Substitutions in a minibinder directed at a bacterial single-stranded DNA-binding protein

The target is single-stranded DNA-binding protein from the Terrabacteria group, possibly one domain of it.

Target sequence: MAVRGLNKVFLIGNLGADPEMRYTPSGRAVTTFRLAVSRTWKDPNTGEQQQDTQWFRVVAWAQLAEICNRYLSRGRQVFVEGRLQTRSWEGQDGTRRYVTEVVAQDVVLLGAAPAVAEELPAIDLGVPPEEGLEEEEELPF

Starting binder sequence: QLYYDNPADLLLKKLKKFEKEVKKFLDENGASEEDKEEAKKIFKSAFKLMKKAVEKGQAVIFVIQLDLPPSSGGVGPSSLIPYKYYFNYYQ

Modelled complex:
Amino acid sequence: MAVRGLNKVFLIGNLGADPEMRYTPSGRAVTTFRLAVSRTWKDPNTGEQQQDTQWFRVVAWAQLAEICNRYLSRGRQVFVEGRLQTRSWEGQDGTRRYVTEVVAQDVVLLGAAPAVAEELPAIDLGVPPEEGLEEEEELPF
Amino acid sequence: QLYYDNPADLLLKKLKKFEKEVKKFLDENGASEEDKEEAKKIFKSAFKLMKKAVEKGQAVIFVIQLDLPPSSGGVGPSSLIPYKYYFNYYQ
């Protein structure tokens, strides 16, 4: 069903690891990477600085995939403009698994190359095992 | 452009471009004056938070999903949901 709507995401964050590029059976390039986006705020009750880091799975296609694979590396700060897409599949245990990805429309490298890789918080998002059981597939977008 | 040295300035430019796209989208889809006013409030809040984040060099997550109710005789989702907690900025 066609749905009239807007779907826009802007992220600024740092790569958690080098990007991974693959080709679909049809020969289209796809690159994925995980982006750490942190926020801070002041606790209204205590005045203490608080921090939260969210991880996003970013997917880039075609020429953008090649650019991302060539120029991005662990720790690099980037701006991403894109849209959200949620995929699902049945896991080995028969349960329905979901992943929400940002399908990138633009990726811009920010600042100079890092002199020292930033240490990023370890955040386990509980991502389903994609390397063990699920082959990389062409994304519909 | 592959490289940009001021992340906050880039984000402000992108947000301004996106606001223009939203205004066009609402006009083309016959949005009510109530819907248009809500969008203005969302962007006013976003620009205020973004200006503060720009001054501090912080990132901001901005996510919006707008589903317009159908106009007379139209079909589509009917909710306009501002994602207010996605206007928080990161420091």

Every structure and outcome described here is a computational prediction, and binding was never measured.

(1) The mutant carrying D67N and Y89T is neither favored nor disfavored by the calculation relative to the starting design, which remains the parent. Both binder positions lie in loops. Asp67 only grazes target Gly5, and Asn67 grazes target Arg4 instead, while Thr89 gives up the faint contact of Tyr89 with target Arg39 and Thr40. Side chains this lightly engaged probably contribute little.

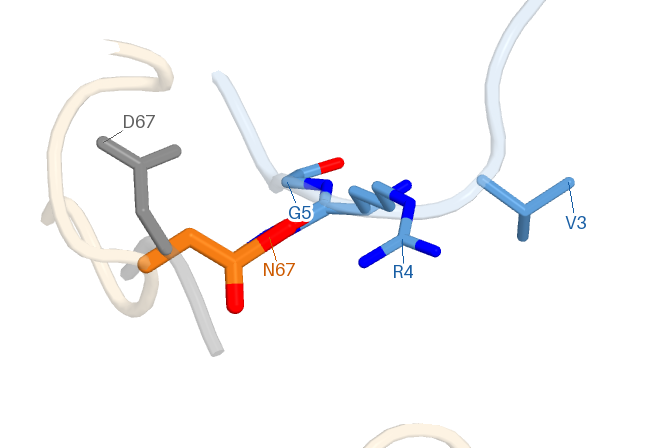
D67N beside target Val3, Arg4 and Gly5, with the old side chain in gray, the new one in orange and the target's residues in blue. The close-ups each come from a single predicted structure, whose polar contacts are dashed; the discussion ignores those that don't recur across predictions.

(2) K14I with Y89K is strongly disfavored. In the parent, Lys14 of helix 1 lies against target Phe10 and Phe79 and forms salt bridges with target Glu81 and Asp106, whereas binder Tyr89 is peripheral. The mutant cannot be placed reliably on the target, so its contacts are unknown. Isoleucine offers a hydrocarbon surface but no charge, making loss of the salt bridges the likelier cause, although Y89K may contribute.

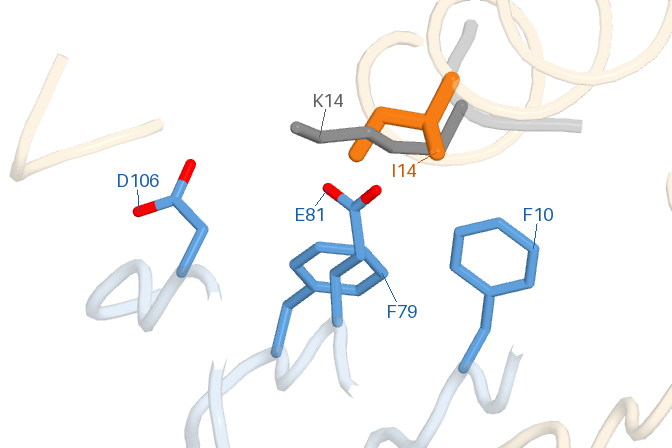
K14I with target Phe10, Phe79, Glu81 and Asp106.

(3) The calculation disfavors Y3E combined with L68F, again without settling on a binding mode. Tyr3, in the binder's N-terminal loop, rests against target Leu109, and glutamate would put a charge beside that nonpolar side chain. Binder Leu68, also in a loop, has no persistent contact in the parent, but a bulkier ring there could be harmful too.

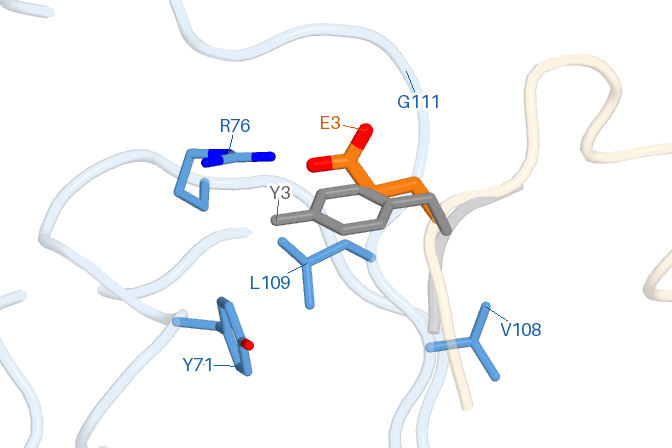
Y3E with target Tyr71, Arg76, Val108, Leu109 and Gly111.

(4) Pairing L2G with F25L is disfavored and leaves the position of the binder uncertain. Leu2, in the binder's first loop, touches target Tyr71 and Leu109 and shares a backbone hydrogen bond with the latter. Phe25 of binder helix 1 covers target Arg4, Gly5 and Leu6. Glycine removes one side chain and loosens the backbone, while leucine shrinks the other, so the mutant may lose packing at two separate sites.

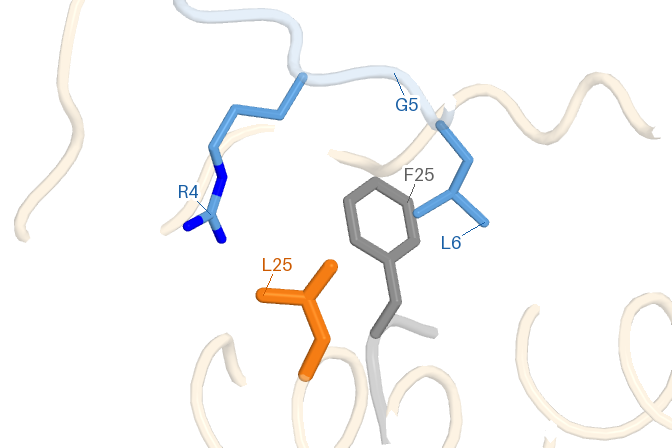
F25L with target Arg4, Gly5 and Leu6.

(5) For K14P with V22I, the calculation goes strongly against the mutant and yields no dependable complex. Proline cannot make the salt bridges of binder Lys14 to target Glu81 and Asp106, and it is also likely to distort helix 1. Further along that helix, Val22 meets target Leu6. Isoleucine is a conservative replacement there and seems the lesser suspect.

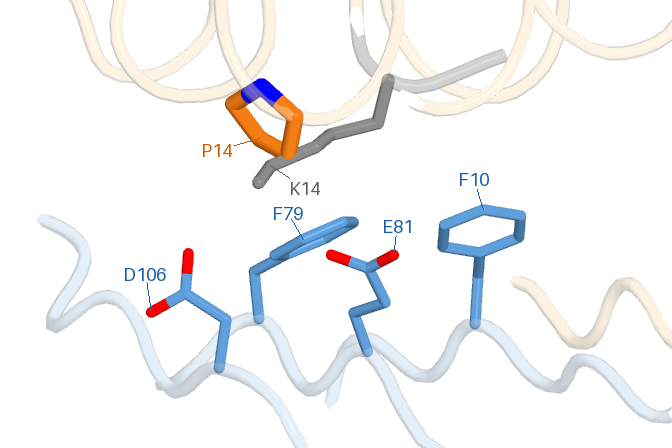
K14P with target Phe10, Phe79, Glu81 and Asp106.

(6) Y3F together with Y90D leaves the prediction about level, and the parent is retained. Binder Phe3 keeps the contact of Tyr3 with target Leu109 and adds target Ala113 and Pro114, suggesting that the hydroxyl is dispensable. In the binder's C-terminal loop, Tyr90 lies against target Ser38 and Arg39, whereas Asp90 merely brushes target Lys42. A salt bridge also appears between binder Glu28 and target Arg4. These gains and losses may cancel, or may all be minor.

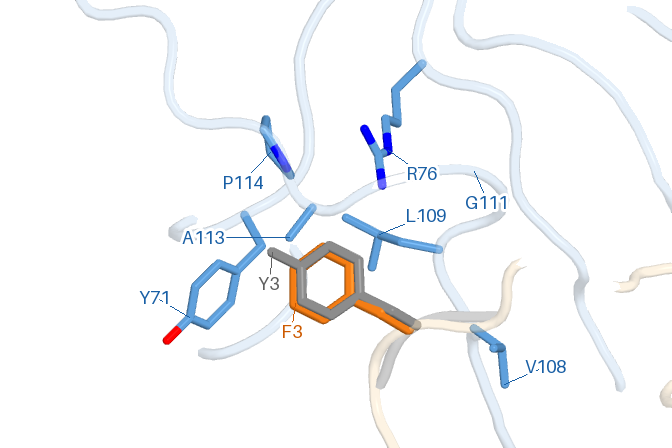
Y3F with target Tyr71, Leu109, Ala113, Pro114 and nearby residues.

(7) The mutant with A59S and K84G is favored by the calculation and becomes the parent. Ala59, in the loop before the binder's strand, touches target Ile12. Ser59 instead sits against target Val37 and hydrogen-bonds to the backbone of target Ser38, a pairing that suits a short polar side chain. Binder loop position 84 stays clear of the target as either residue, so the new bond is the more evident explanation, though it is not tested alone. Other contacts shift: binder Met50 gains target Phe10, while binder Tyr4 loses its backbone hydrogen bonds to target Leu109 and Gly111.

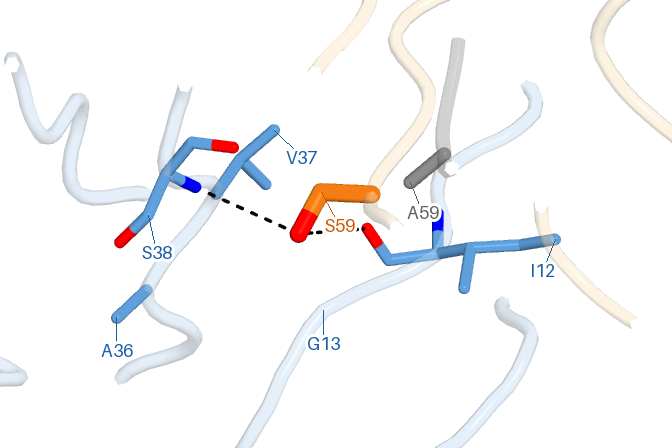
A59S with target Ile12, Gly13, Ala36, Val37 and Ser38.

(8) The calculation strongly favors L11I with I81Y, and both substitutions are carried forward. In the current parent, Leu11 of helix 1 touches target Phe79, Val108 and Leu110, while Ile11 retains only Phe79. Binder loop residue 81 has no lasting target contact before or after. The contacts do not explain the gain, which might arise within the binder's own fold and cannot be assigned to either substitution.

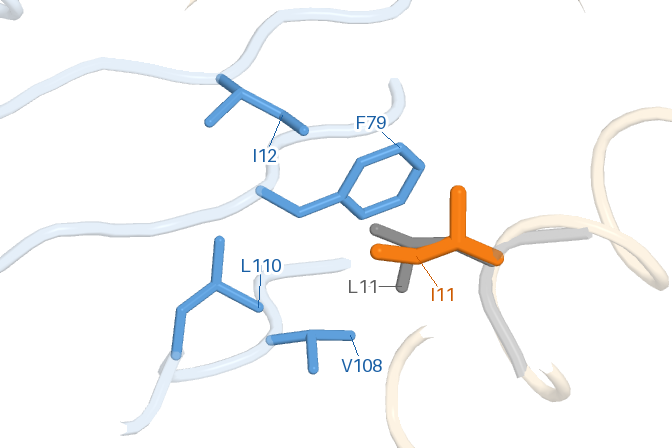
L11I with target Ile12, Phe79, Val108 and Leu110.

(9) K14E with D67E is heavily disfavored relative to the new parent. Binder Lys14 forms salt bridges with target Glu81 and Asp106, and Glu14 brings a negative charge close to those same carboxylates, presumably turning attraction into repulsion. Binder Glu67 only skims target Arg4 and Gly5, remaining about as peripheral as Asp67. The charge reversal is therefore the probable cause.

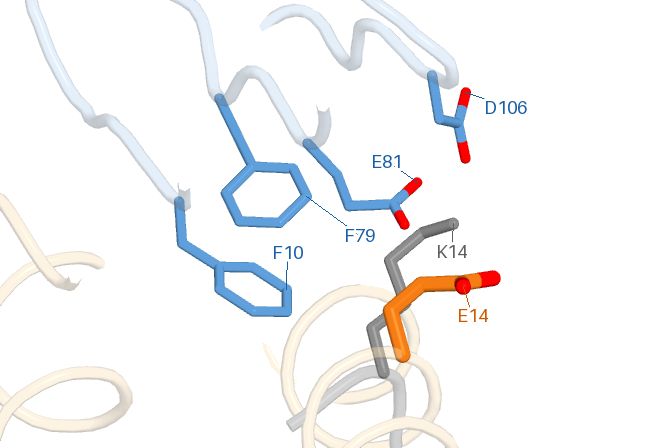
K14E with target Phe10, Phe79, Glu81 and Asp106.

(10) Combining K14N and Y90M also gives a strongly disfavored mutant. Binder Asn14 hydrogen-bonds to target Glu81, but it is shorter than lysine and neutral, and both the salt bridges and the contact with target Phe79 disappear. Binder Met90 loses the backbone hydrogen bond that Tyr90 makes with target Thr40 in this parent. Since aspartate was tolerated at position 90 in mutant 6, the more plausible reading is that a single hydrogen bond cannot replace the charge and reach of Lys14.

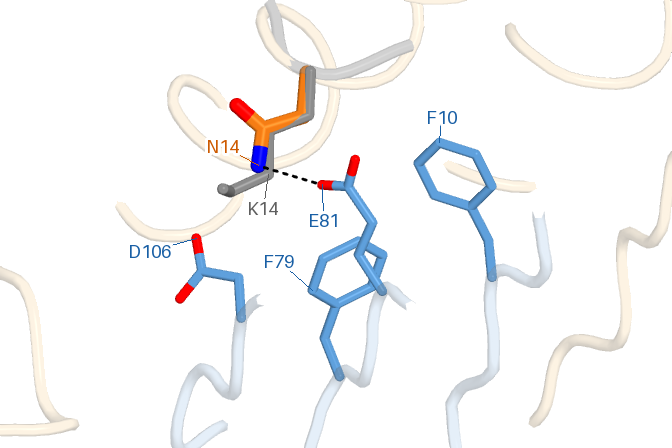
K14N with target Phe10, Phe79, Glu81 and Asp106.

(11) F25Y with I61T is disfavored by a wide margin. Binder Tyr25 keeps the contacts of Phe25 with target Gly5 and Leu6, and it also touches target Arg4 and hydrogen-bonds to its backbone. On the binder's strand, Ile61 fits against target Leu11, Val37 and Phe56, whereas Thr61 reaches only Leu11. A smaller, more polar side chain in this hydrophobic patch probably accounts for the loss, although a cost from the added hydroxyl at position 25 is not excluded.

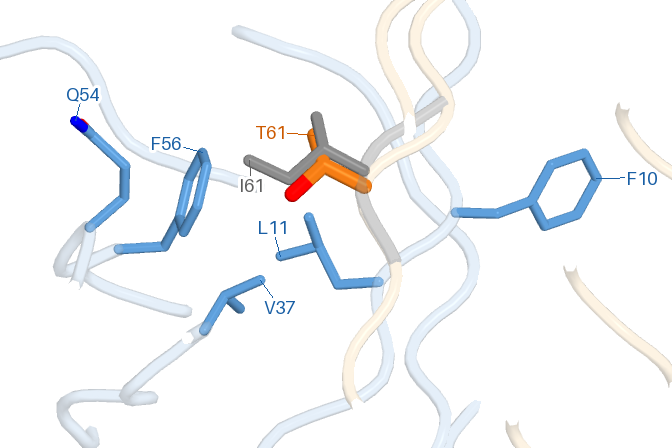
I61T with target Phe10, Leu11, Val37, Gln54 and Phe56.

(12) The calculation shows no real preference between the parent and the mutant bearing Q58K and Q91N, so neither is kept. Binder loop residue 58 makes only glancing contact with target Ile12 and Gln77 as glutamine or lysine. The binder's terminal residue 91 is similarly loose beside target Ser38, Arg39 and Thr40 in both forms. Both positions appear to tolerate an exchange of polar side chains.

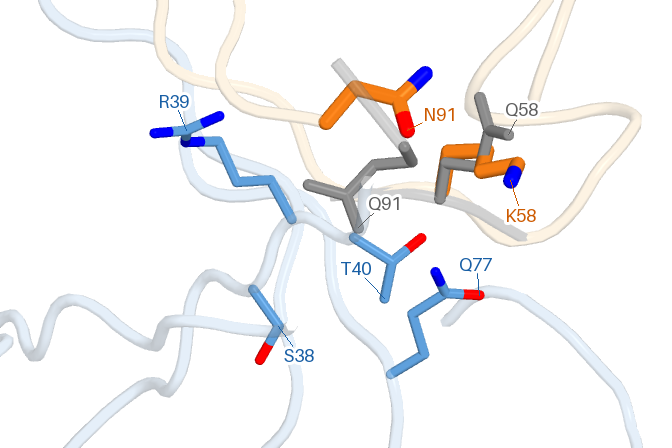
Q91N and Q58K with target Ser38, Arg39, Thr40 and Gln77.

(13) V54I with F62L is likewise neutral, and the parent stands. In binder helix 2, residue 54 stays at the fringe of target Ile12. On the binder's strand, Leu62 preserves both the backbone hydrogen bonding and the side-chain contact of Phe62 with target Phe10, so an aromatic ring does not seem essential. Elsewhere, binder Gln65 gains contact with target Asn7 and binder Met50 loses target Phe10.

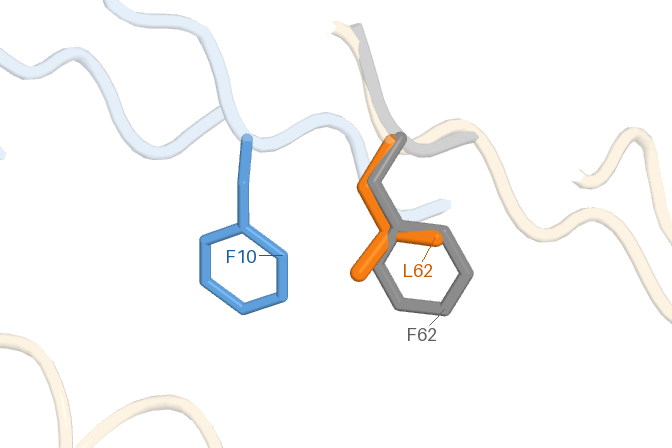
F62L with target Phe10.

(14) The mutant carrying L15Q and Y90W is strongly disfavored by the calculation. Leu15 of binder helix 1 lies against target Phe10, and the polar Gln15 abandons that ring. Binder Trp90 exchanges the backbone hydrogen bond to target Thr40 for contacts with target Val37, Arg39 and Asp52. Helix 1 appears to shift, gaining a salt bridge from binder Glu21 to target Lys8 but losing the contacts of binder Pro7 with target Leu110 and binder Val22 with target Leu6. Poorer seating of the helix could outweigh the tryptophan's added surface, though the two substitutions are not separated.

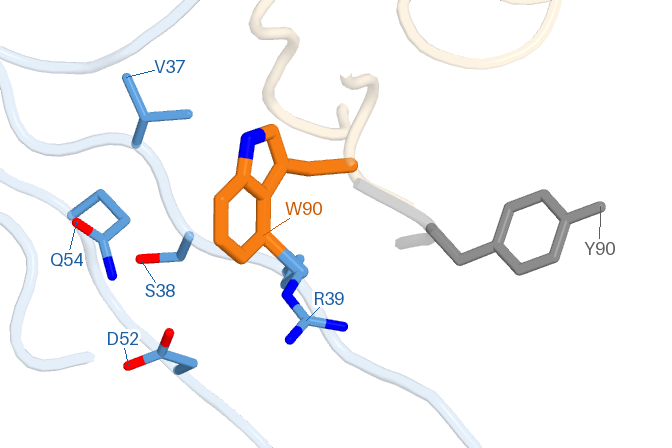
Y90W with target Val37, Ser38, Arg39, Asp52 and Gln54.

(15) The calculation prefers the parent to S59T with F62M. Binder Thr59 keeps the hydrogen bond to the backbone of target Ser38 and the contact with target Val37, and now touches target Ile12 and Gly13 as well. Binder Met62 retains the backbone pairing and side-chain contact with target Phe10. No obvious lost interaction explains why the mutant is disfavored. The extra methyl group may crowd position 59, or flexible methionine may fit less well than phenylalanine or leucine.

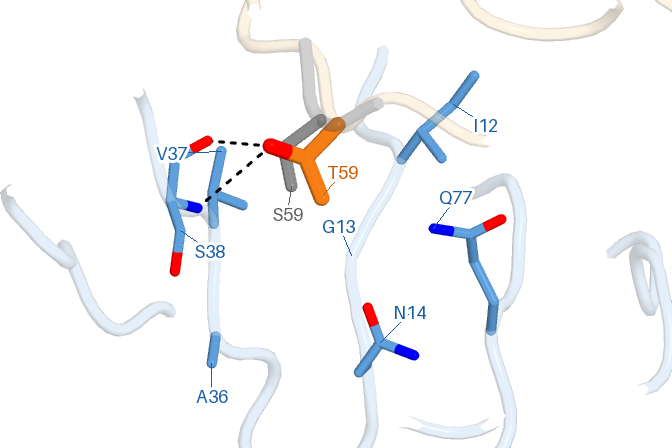
S59T with target Ile12, Gly13, Val37, Ser38 and nearby residues.

(16) L15I with A53V is strongly disfavored. Binder Ile15 still meets target Phe10, and Val53 in binder helix 2 is as marginal to target Ile12 as Ala53 is, but binder Met50 loses its contact with target Phe10. That contact is also lost in neutral mutant 13, so it hardly explains the size of the effect. Both new residues are β-branched and may disturb their helices or the packing between them.

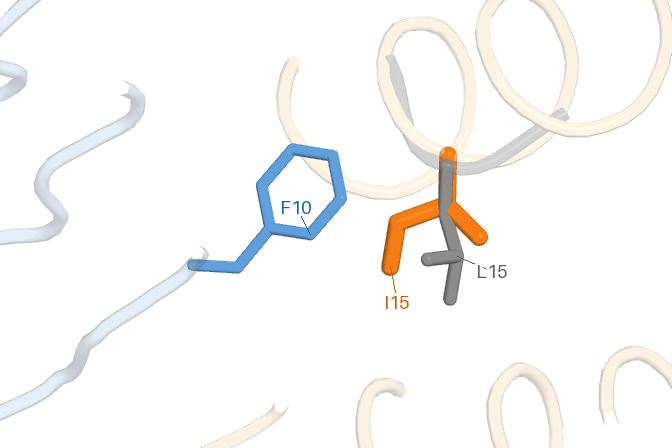
L15I with target Phe10.

(17) M50F with L68P is favored, and this mutant replaces the parent. Met50 of binder helix 2 touches target Phe10, Ile12 and Phe79, and Phe50 keeps these contacts while adding target Leu11. A rigid aromatic ring plausibly fills this nonpolar surface better. In the loop after the binder's strand, Leu68 touches target Val3, and Pro68 extends the contact to target Arg4, perhaps also stiffening the loop. Binder Ile61 meanwhile trades target Val37 for Val9. Either substitution, or both, could supply the gain.

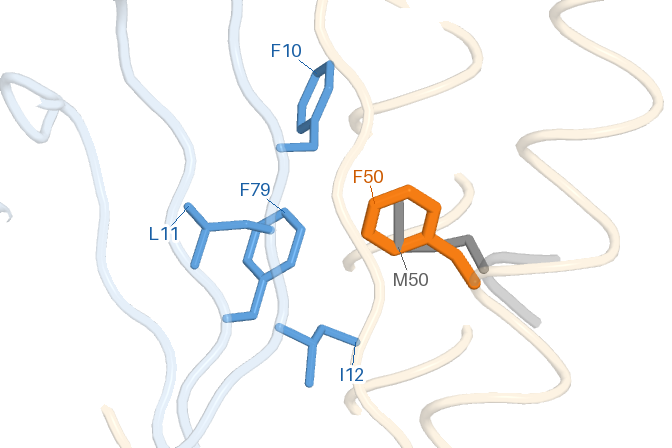
M50F with target Phe10, Leu11, Ile12 and Phe79.

(18) Y3F with L10Y is neither favored nor disfavored, and the parent is unchanged. Binder Phe3 lies against target Tyr71 and Leu109, where Tyr3 now only brushes Leu109. In binder helix 1, Tyr10 keeps the contact of Leu10 with target Val108 and adds a hydrogen bond to target Asp106. That acid already pairs with binder Lys14, which may limit the value of another partner. As in mutant 6, the added contacts of Phe3 come with no net advantage.

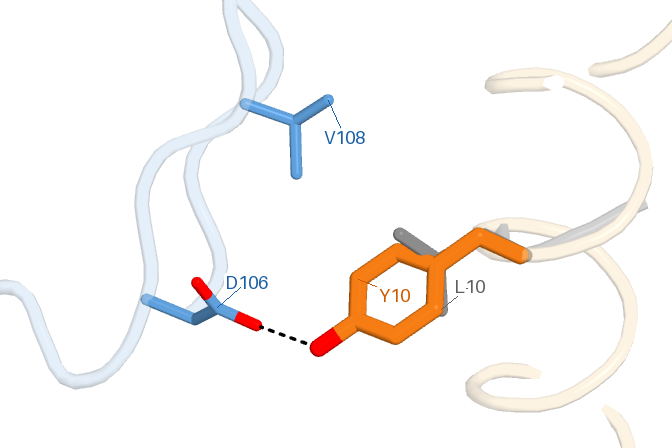
L10Y with target Asp106 and Val108.

The best design is mutant 17, which carries L11I, M50F, A59S, L68P, I81Y and K84G. The calculation strongly favors it over the starting design and models its interface with confidence.

Final binder sequence: QLYYDNPADLILKKLKKFEKEVKKFLDENGASEEDKEEAKKIFKSAFKLFKKAVEKGQSVIFVIQLDPPPSSGGVGPSSLYPYGYYFNYYQ

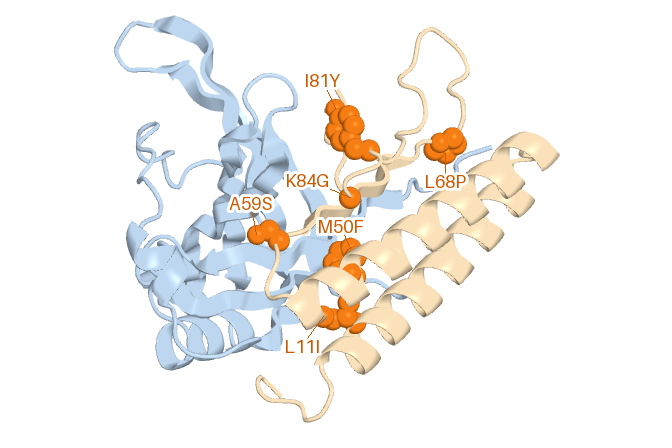
The final complex, with the target in pale blue, the binder in pale orange and the side chains that differ from the start as orange spheres.

The predictions favor a binder that extends the target's sheet and covers its nonpolar surfaces. Binder residues 60, 62, 64 and 66 form backbone hydrogen bonds with target Ile12, Phe10, Lys8 and Leu6, respectively. Along that strand, the favored side chains are isoleucine at 61, facing target Val9, Leu11 and Phe56, and phenylalanine or leucine at 62. Serine suits position 59, where it bonds to the backbone of target Ser38. Binder Ile11, Leu15, Phe18 and Phe50 provide hydrophobic cover around target Phe10 and Phe79. At the edges, binder Val22 and Phe25 meet target Leu6, binder Pro68 meets target Val3 and Arg4, and binder Leu2 pairs with the backbone of target Leu109.

The most consistent predicted preference is for a long, positively charged side chain at binder position 14, between target Glu81 and Asp106: every mutant lacking this lysine is strongly disfavored. The predictions also argue against threonine at binder position 59 or 61, replacing Leu15, and trimming Leu2 or Phe25, although each substitution was made alongside another. Lightly engaged side chains, such as those at binder positions 58, 67 and 91, tolerate some change, and additional contacts alone do not ensure better predicted binding.